# Replacements in a minibinder against a DUF3892 protein

The target is a DUF3892 domain-containing protein from Gammaproteobacteria.

Target sequence: MADRKVTKTGKGDGNVITKLCNSGEWWSPRSKDDAIDDIDSGRHSYYVMVGSSKVNIHVVNVGGKKHLRTDRDGKGKNNLEELPDC

Starting binder, the first baseline: GEEELSEEEQEEMRQRAEDLLDEYQDDGNEFMAELRRENGATSDDENARFMARLNWRRVYRRFRRFLRRRGRLQ

Every structure and outcome described here is a model's prediction, not an experimental measurement.

## Around target Trp26 and Arg30

Does Glu18→Met + Met32→Trp undermine what the baseline does well? Both original binder residues rest against target Trp26, and Glu18 forms a salt bridge with target Arg30.

Result: Yes, predicted binding is far worse. The mutant has no reliable placement on the target. Methionine cannot pair with arginine's charge and tryptophan may crowd the target's ring, so either replacement could be responsible.

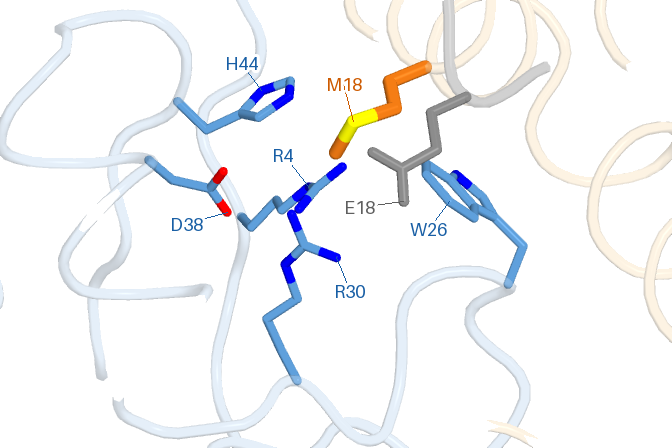
Glu18→Met, with the old side chain in gray, the new one in orange, and target residues including Trp26 and Arg30 in blue. Throughout, dashed lines are the polar contacts of just the one model drawn; the description keeps to bonds found in a majority of the models.

Is binding diminished by Glu18→Asp + Asp44→Gln? Binder Glu18 meets target Trp26 and Arg30, while Asp44, in binder helix 3, touches target Cys86.

Result: Yes, it is predicted to fall sharply. Asp18 keeps both partners and adds bonds to target Arg4 and His44, and Gln44 still touches Cys86, but binder Arg14 loses its salt bridge to target Asp34. These contacts do not readily explain so large a drop.

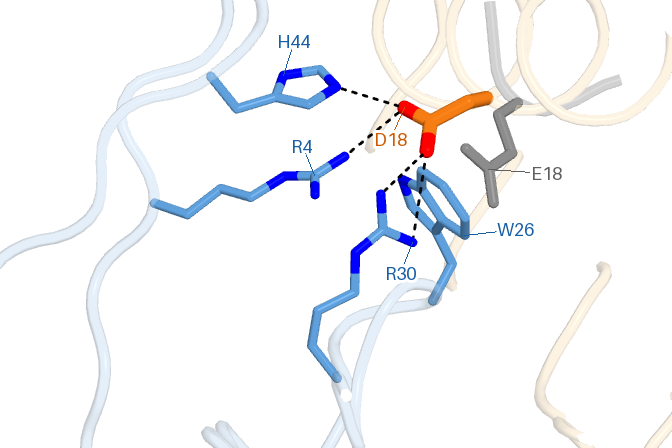
Glu18→Asp among target Arg4, Trp26, Arg30 and His44.

If the baseline acquires Glu18→Gln + Leu21→Ala + Asp44→Asn, which way does binding move? From helix 1, Glu18 and Leu21 contact target Trp26, with Glu18 also pairing with target Arg30; Asp44 meets target Cys86.

Result: Steeply downward, the model predicts, and no convincing complex emerges. Neutralizing the acid while trimming leucine plausibly costs both charge attraction and hydrophobic cover.

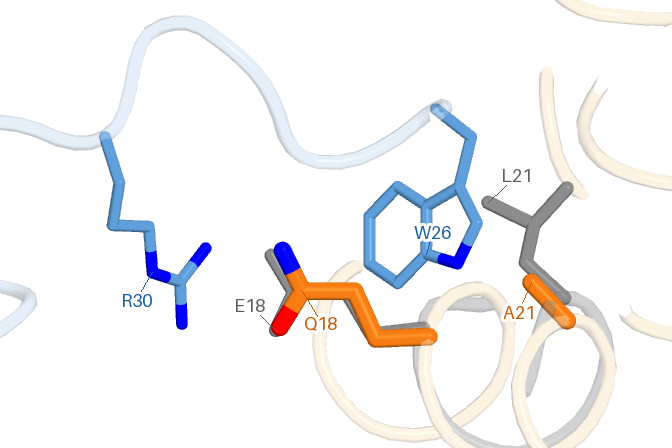
Glu18→Gln and Leu21→Ala, overlaid on the baseline's pose beside target Trp26 and Arg30.

## Toward target Lys19, Pro29 and Arg43

With Leu21→Gln + Ala48→Val, does the binder hold on more firmly? Leu21 lies against target Trp26, and Ala48, in helix 3, only grazes target Lys19 and Pro29.

Result: No, its predicted hold is much weaker. Val48 fits against both neighbours, and binder Ala17, Trp56 and Phe63 join Gln21 at Trp26. However, binder Asp22 loses its salt bridge to target Arg4 and hydrogen bond to Trp26, and binder Arg14 parts from target Asp34. The added packing may not repay those losses.

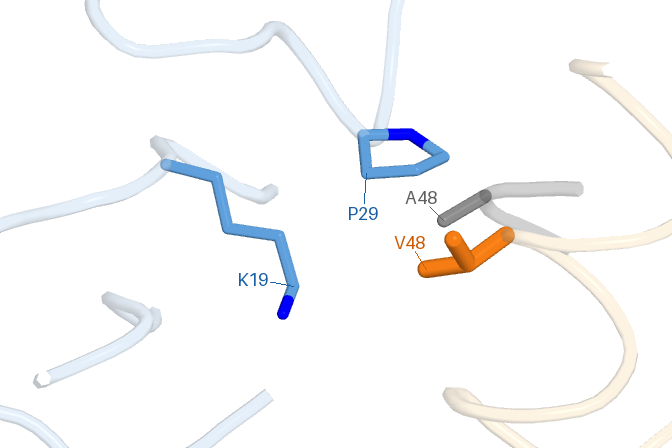
Ala48→Val beside target Lys19 and Pro29.

Does Leu21→Phe + Asp44→Gly undermine the baseline? The leucine touches target Trp26, and the aspartate target Cys86.

Result: No, predicted binding keeps pace, though the mutant is not carried forward. Phe21 still meets Trp26, while Gly44 hardly reaches the target. Binder Met51 gains contact with target Pro29, and binder Asp22 loses touch with Trp26. Gains and losses may roughly cancel.

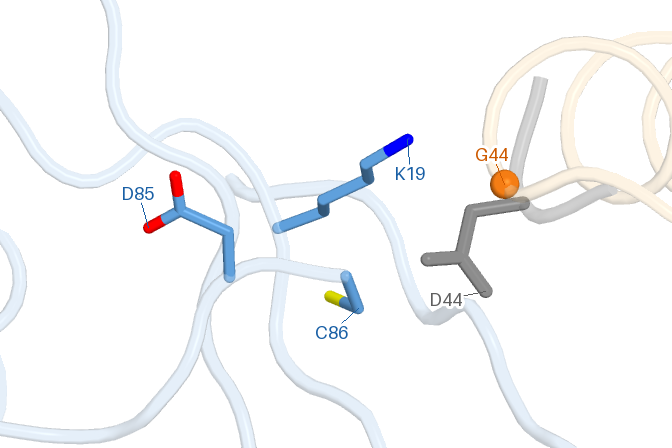
Asp44→Gly near target Lys19, Asp85 and Cys86.

Is binding diminished in the Asn29→Asp + Asn47→Leu mutant? Asn29, in helix 2, hydrogen-bonds to target Glu25 and the backbone of target Trp26; Asn47, in helix 3, brushes target Pro29.

Result: Yes, greatly, according to the prediction. The binding arrangement becomes uncertain. Asp29 would lose asparagine's hydrogen-bond donor and face Glu25 with a like charge, a plausible cause, although Leu47 may contribute.

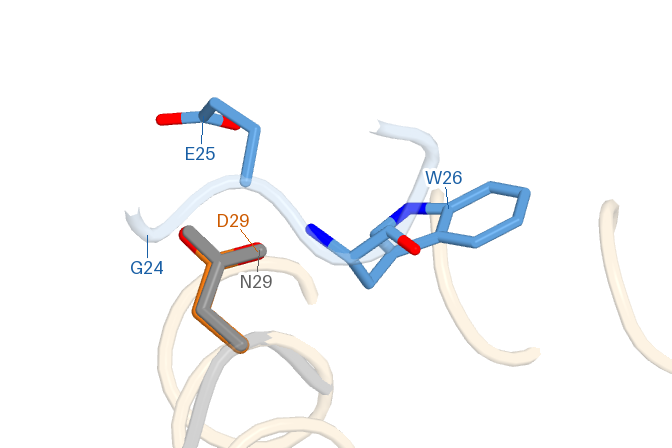
Asn29→Asp, overlaid on the baseline's pose by target Gly24, Glu25 and Trp26.

Where does binding go if the baseline takes on Gln15→His + Asn47→Ala? Gln15, in helix 1, scarcely reaches target Arg43, and Asn47 scarcely reaches target Pro29.

Result: Upward, in the model, and this mutant becomes the baseline. His15 settles against Arg43 and Ala47 against Pro29, although binder Arg14 loses its bridge to target Asp34. A flat ring can lie along arginine, and a methyl group suits nonpolar proline, so either may help.

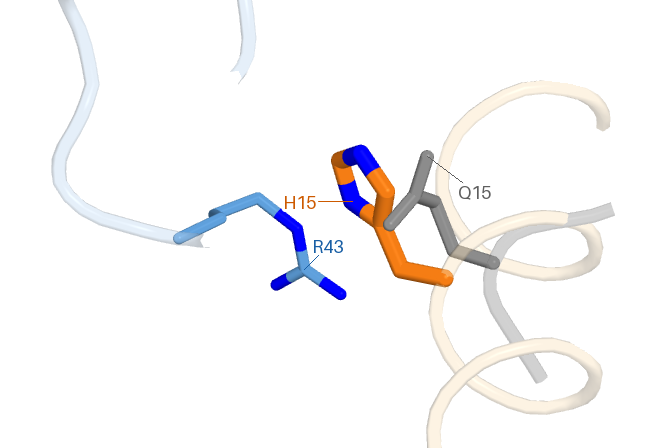
Gln15→His next to target Arg43.

## The binder's acids and target Arg4 and Arg30

Does Asp22→Leu + Asp44→Asn + Ala47→Trp give a firmer hold? Asp22, in helix 1, pairs with target Arg4 and hydrogen-bonds to target Trp26. Asp44 now bridges to target Lys8 besides touching Cys86, and Ala47 meets target Pro29.

Result: No, the expected hold is far looser, with no dependable bound structure. Leucine cannot make Asp22's polar bonds, and tryptophan may be too bulky beside Pro29, but the effects cannot be separated.

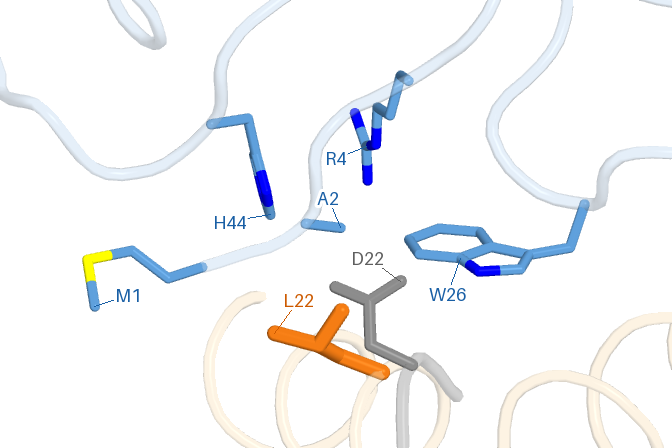
Asp22→Leu near target Arg4, Trp26 and His44.

Does Glu18→Asp + Asp44→Glu undermine the baseline? Glu18 engages target Trp26 and Arg30, and Asp44 engages target Lys8 and Cys86.

Result: Yes, predicted binding suffers badly. Asp18 keeps its partners and again adds target Arg4 and His44, but sits near negatively charged target Asp38. Glu44 loses the Lys8 bridge. Binder Arg14 gains a bridge to Asp38, and binder Trp56 reaches Trp26. Both replacements preserve charge, which suggests that side-chain length matters.

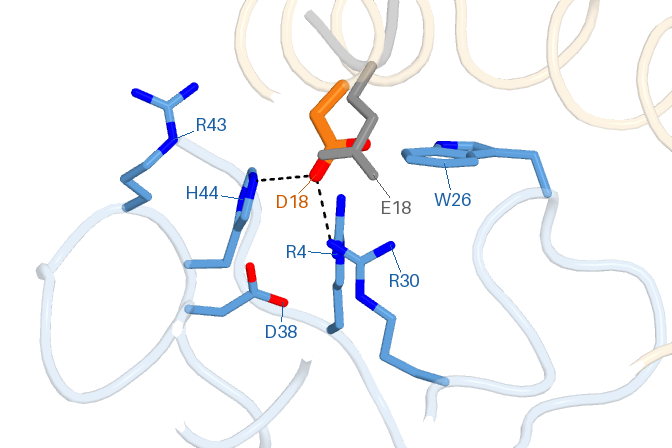
Glu18→Asp among target Arg4, Trp26, Arg30, Asp38 and His44.

## The target loop from Gly24 to Arg30

Is binding diminished by Leu21→Met + Gln25→His? Leu21 rests on target Trp26, and Gln25, in helix 2, hydrogen-bonds to target Glu25.

Result: Yes, it is computed to be weaker. Both new residues keep those contacts, but binder Asp22 no longer presses against Trp26. A poorer fit around that ring is a possible reason.

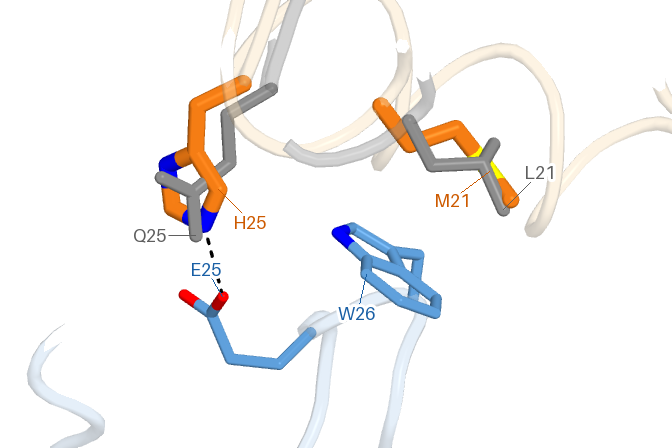
Gln25→His and Leu21→Met with target Glu25 and Trp26.

Suppose the baseline acquires Met32→Gln + Arg36→His: which way does binding move? Both sit in helix 2, where Met32 touches target Trp26 and Arg36 hydrogen-bonds to the target backbone at Trp26 and Ser28.

Result: Far downward, by prediction. The model cannot place the binder with confidence. Histidine probably lacks arginine's reach to the backbone, and glutamine offers the ring a more polar surface than methionine does.

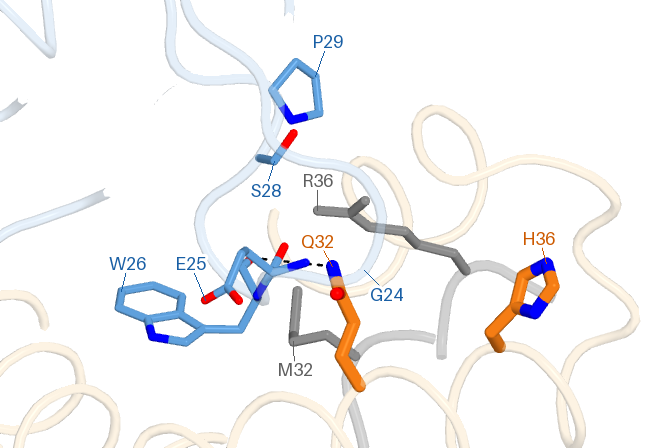
Met32→Gln and Arg36→His near target Glu25, Trp26, Ser28 and Pro29.

Given His15→Arg + Glu18→Asn + Asp44→Arg, does the binder grip more firmly? His15 lies on target Arg43, Glu18 meets target Trp26 and Arg30, and Asp44 meets target Lys8 and Cys86.

Result: No, the modelled grip is much less firm. Arg15 puts a like charge beside Arg43, Asn18 holds Arg30 by only a hydrogen bond, and Arg44 loses the Lys8 bridge. Binder Asp45 also parts from target Lys19. Despite new contacts with target His44 and Pro29, a more positive binder face probably suits these basic residues poorly.

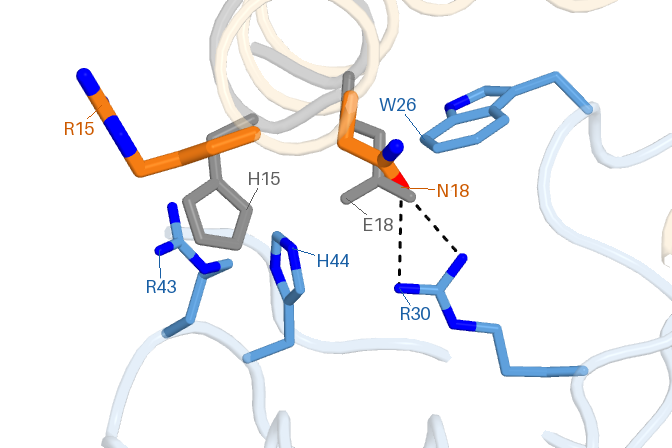
Glu18→Asn and His15→Arg with target Trp26, Arg30, Arg43 and His44.

Does Asp19→Glu + Leu21→Ile + Arg36→Leu undermine the baseline? Asp19, in helix 1, pairs with target Arg43, Leu21 touches target Trp26, and Arg36 holds the target loop's backbone.

Result: Yes, severely, the model predicts, and no clear binding mode remains. Leucine's side chain cannot donate Arg36's hydrogen bonds, a likely cost, though the other replacements may also disturb the fit.

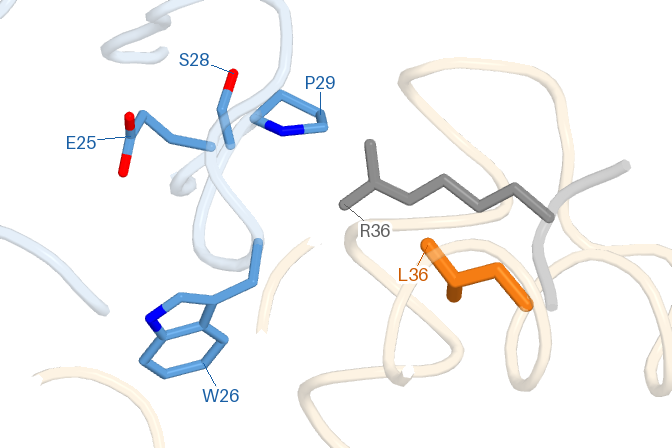
Arg36→Leu beside target Glu25, Trp26, Ser28 and Pro29.

Is binding diminished in the Glu18→Ile + Asn29→Met + Ala47→Tyr mutant? Glu18 meets target Trp26 and Arg30, Asn29 lies along target Gly24 and Glu25 while bonding to Trp26's backbone, and Ala47 touches target Pro29.

Result: Yes, a large loss is predicted, and the binder's position is unresolved. Nonpolar side chains cannot supply the salt bridge or hydrogen bond, and tyrosine may crowd Pro29.

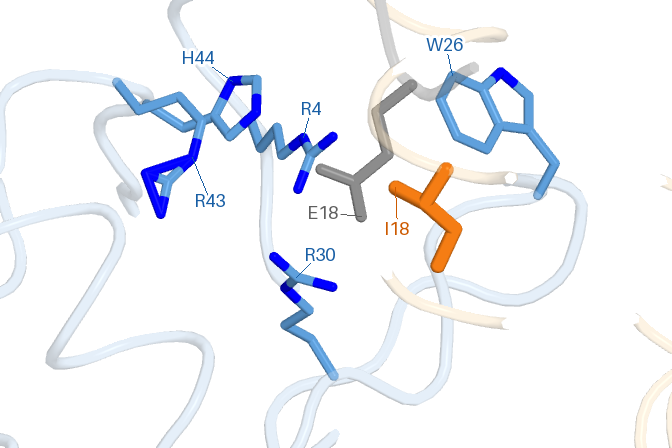
Glu18→Ile near target Arg4, Trp26 and Arg30.

In which direction does Glu18→Lys + Arg36→Pro send binding? Glu18 pairs with target Arg30 beside Trp26, and Arg36 bonds to the target backbone at Trp26 and Ser28.

Result: Sharply downward, as computed, with no trustworthy complex. Lysine likely repels Arg30, while proline gives up the backbone bonds and may distort helix 2.

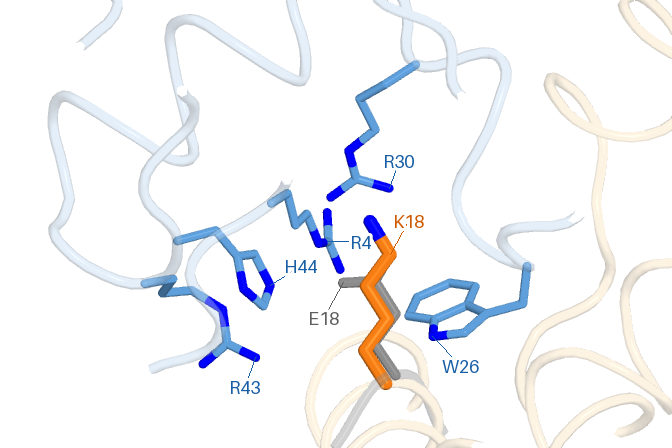
Glu18→Lys, overlaid on the baseline's pose near target Arg4, Trp26 and Arg30.

## Near target Glu25, Asp34 and Arg4

With Glu11→Gln + Gln25→Asn + Leu73→Ile, does the binder hold more firmly? Gln25 hydrogen-bonds to target Glu25, while Glu11, in helix 1, and Leu73, in a loop, have no lasting target contact.

Result: Yes, a firmer hold is predicted, and this mutant becomes the baseline. Asn25 only skims target Glu25 and Trp26, and Gln11 and Ile73 still lack steady partners. Binder Arg14 regains its bridge to target Asp34, and binder Ala48 settles against target Lys19. A subtle shift in seating may help, but no single replacement can be credited.

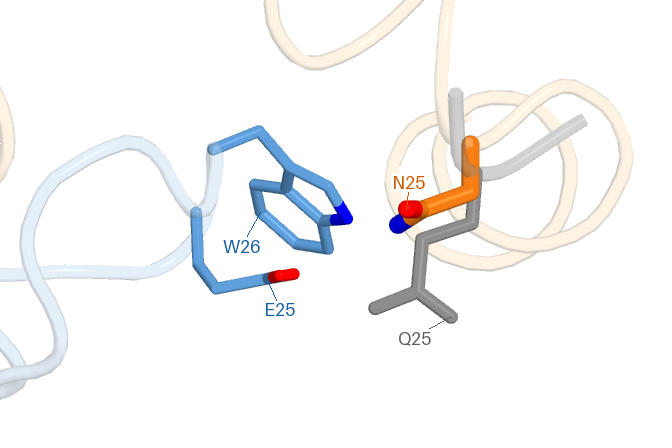
Gln25→Asn beside target Glu25 and Trp26.

Does Arg14→Met + Asp22→Glu undermine this baseline? Arg14, in helix 1, pairs with target Asp34 close to like-charged target Arg30, and Asp22 bonds to target Arg4 and Trp26.

Result: Yes, predicted binding is far weaker. Met14 finds no lasting partner. Glu22 keeps the Trp26 hydrogen bond and touches target Ala2, but loses the Arg4 bridge and the ring packing. These losses probably outweigh new hydrogen bonds from binder Asn25 and Asn29 to the target loop.

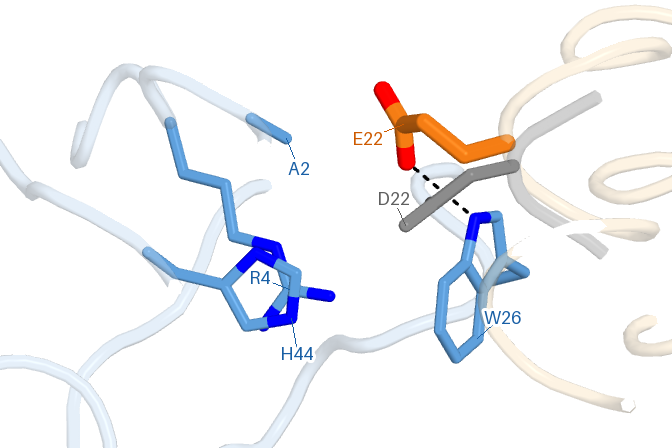
Asp22→Glu among target Ala2, Arg4, Trp26 and His44.

## The whole interface

The best design carries Glu11→Gln + Gln15→His + Gln25→Asn + Asn47→Ala + Leu73→Ile. It is predicted to bind far better than the start, with a confidently modelled interface.

Final sequence: GEEELSEEEQQEMRHRAEDLLDEYNDDGNEFMAELRRENGATSDDEAARFMARLNWRRVYRRFRRFLRRRGRIQ

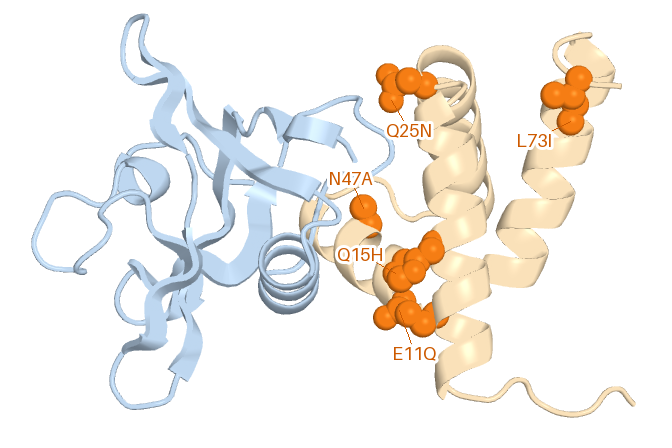
The final complex, with the target pale blue, the binder pale orange, and side chains that differ from the start as orange spheres.

What does this target want from a binder? Every mutant combines replacements, so each preference is an inference. The predictions favor surrounding target Trp26 with binder Glu18, Leu21, Asp22 and Met32. Positions 21 and 32 supply hydrophobic cover, and phenylalanine appears tolerable at 21. Glu18 and Asp22 also pair with target Arg30 and Arg4, respectively, and seem to need both their charge and their length. Binder Asn29 and Arg36 supply hydrogen bonds to the target's loop backbone.

Around this core, the predictions favor binder His15 and Asp19 at target Arg43, a small Ala47 at target Pro29, and binder Asp45 and Ala48 at target Lys19. The bridge from binder Arg14 and the hydrogen bond from binder position 25 look dispensable, since each disappears in an improved mutant. The predictions argue against replacing binder Glu18, Asp22, Asn29, Met32 or Arg36, adding bulk at position 47, or adding positive charge opposite the target's arginines and lysines.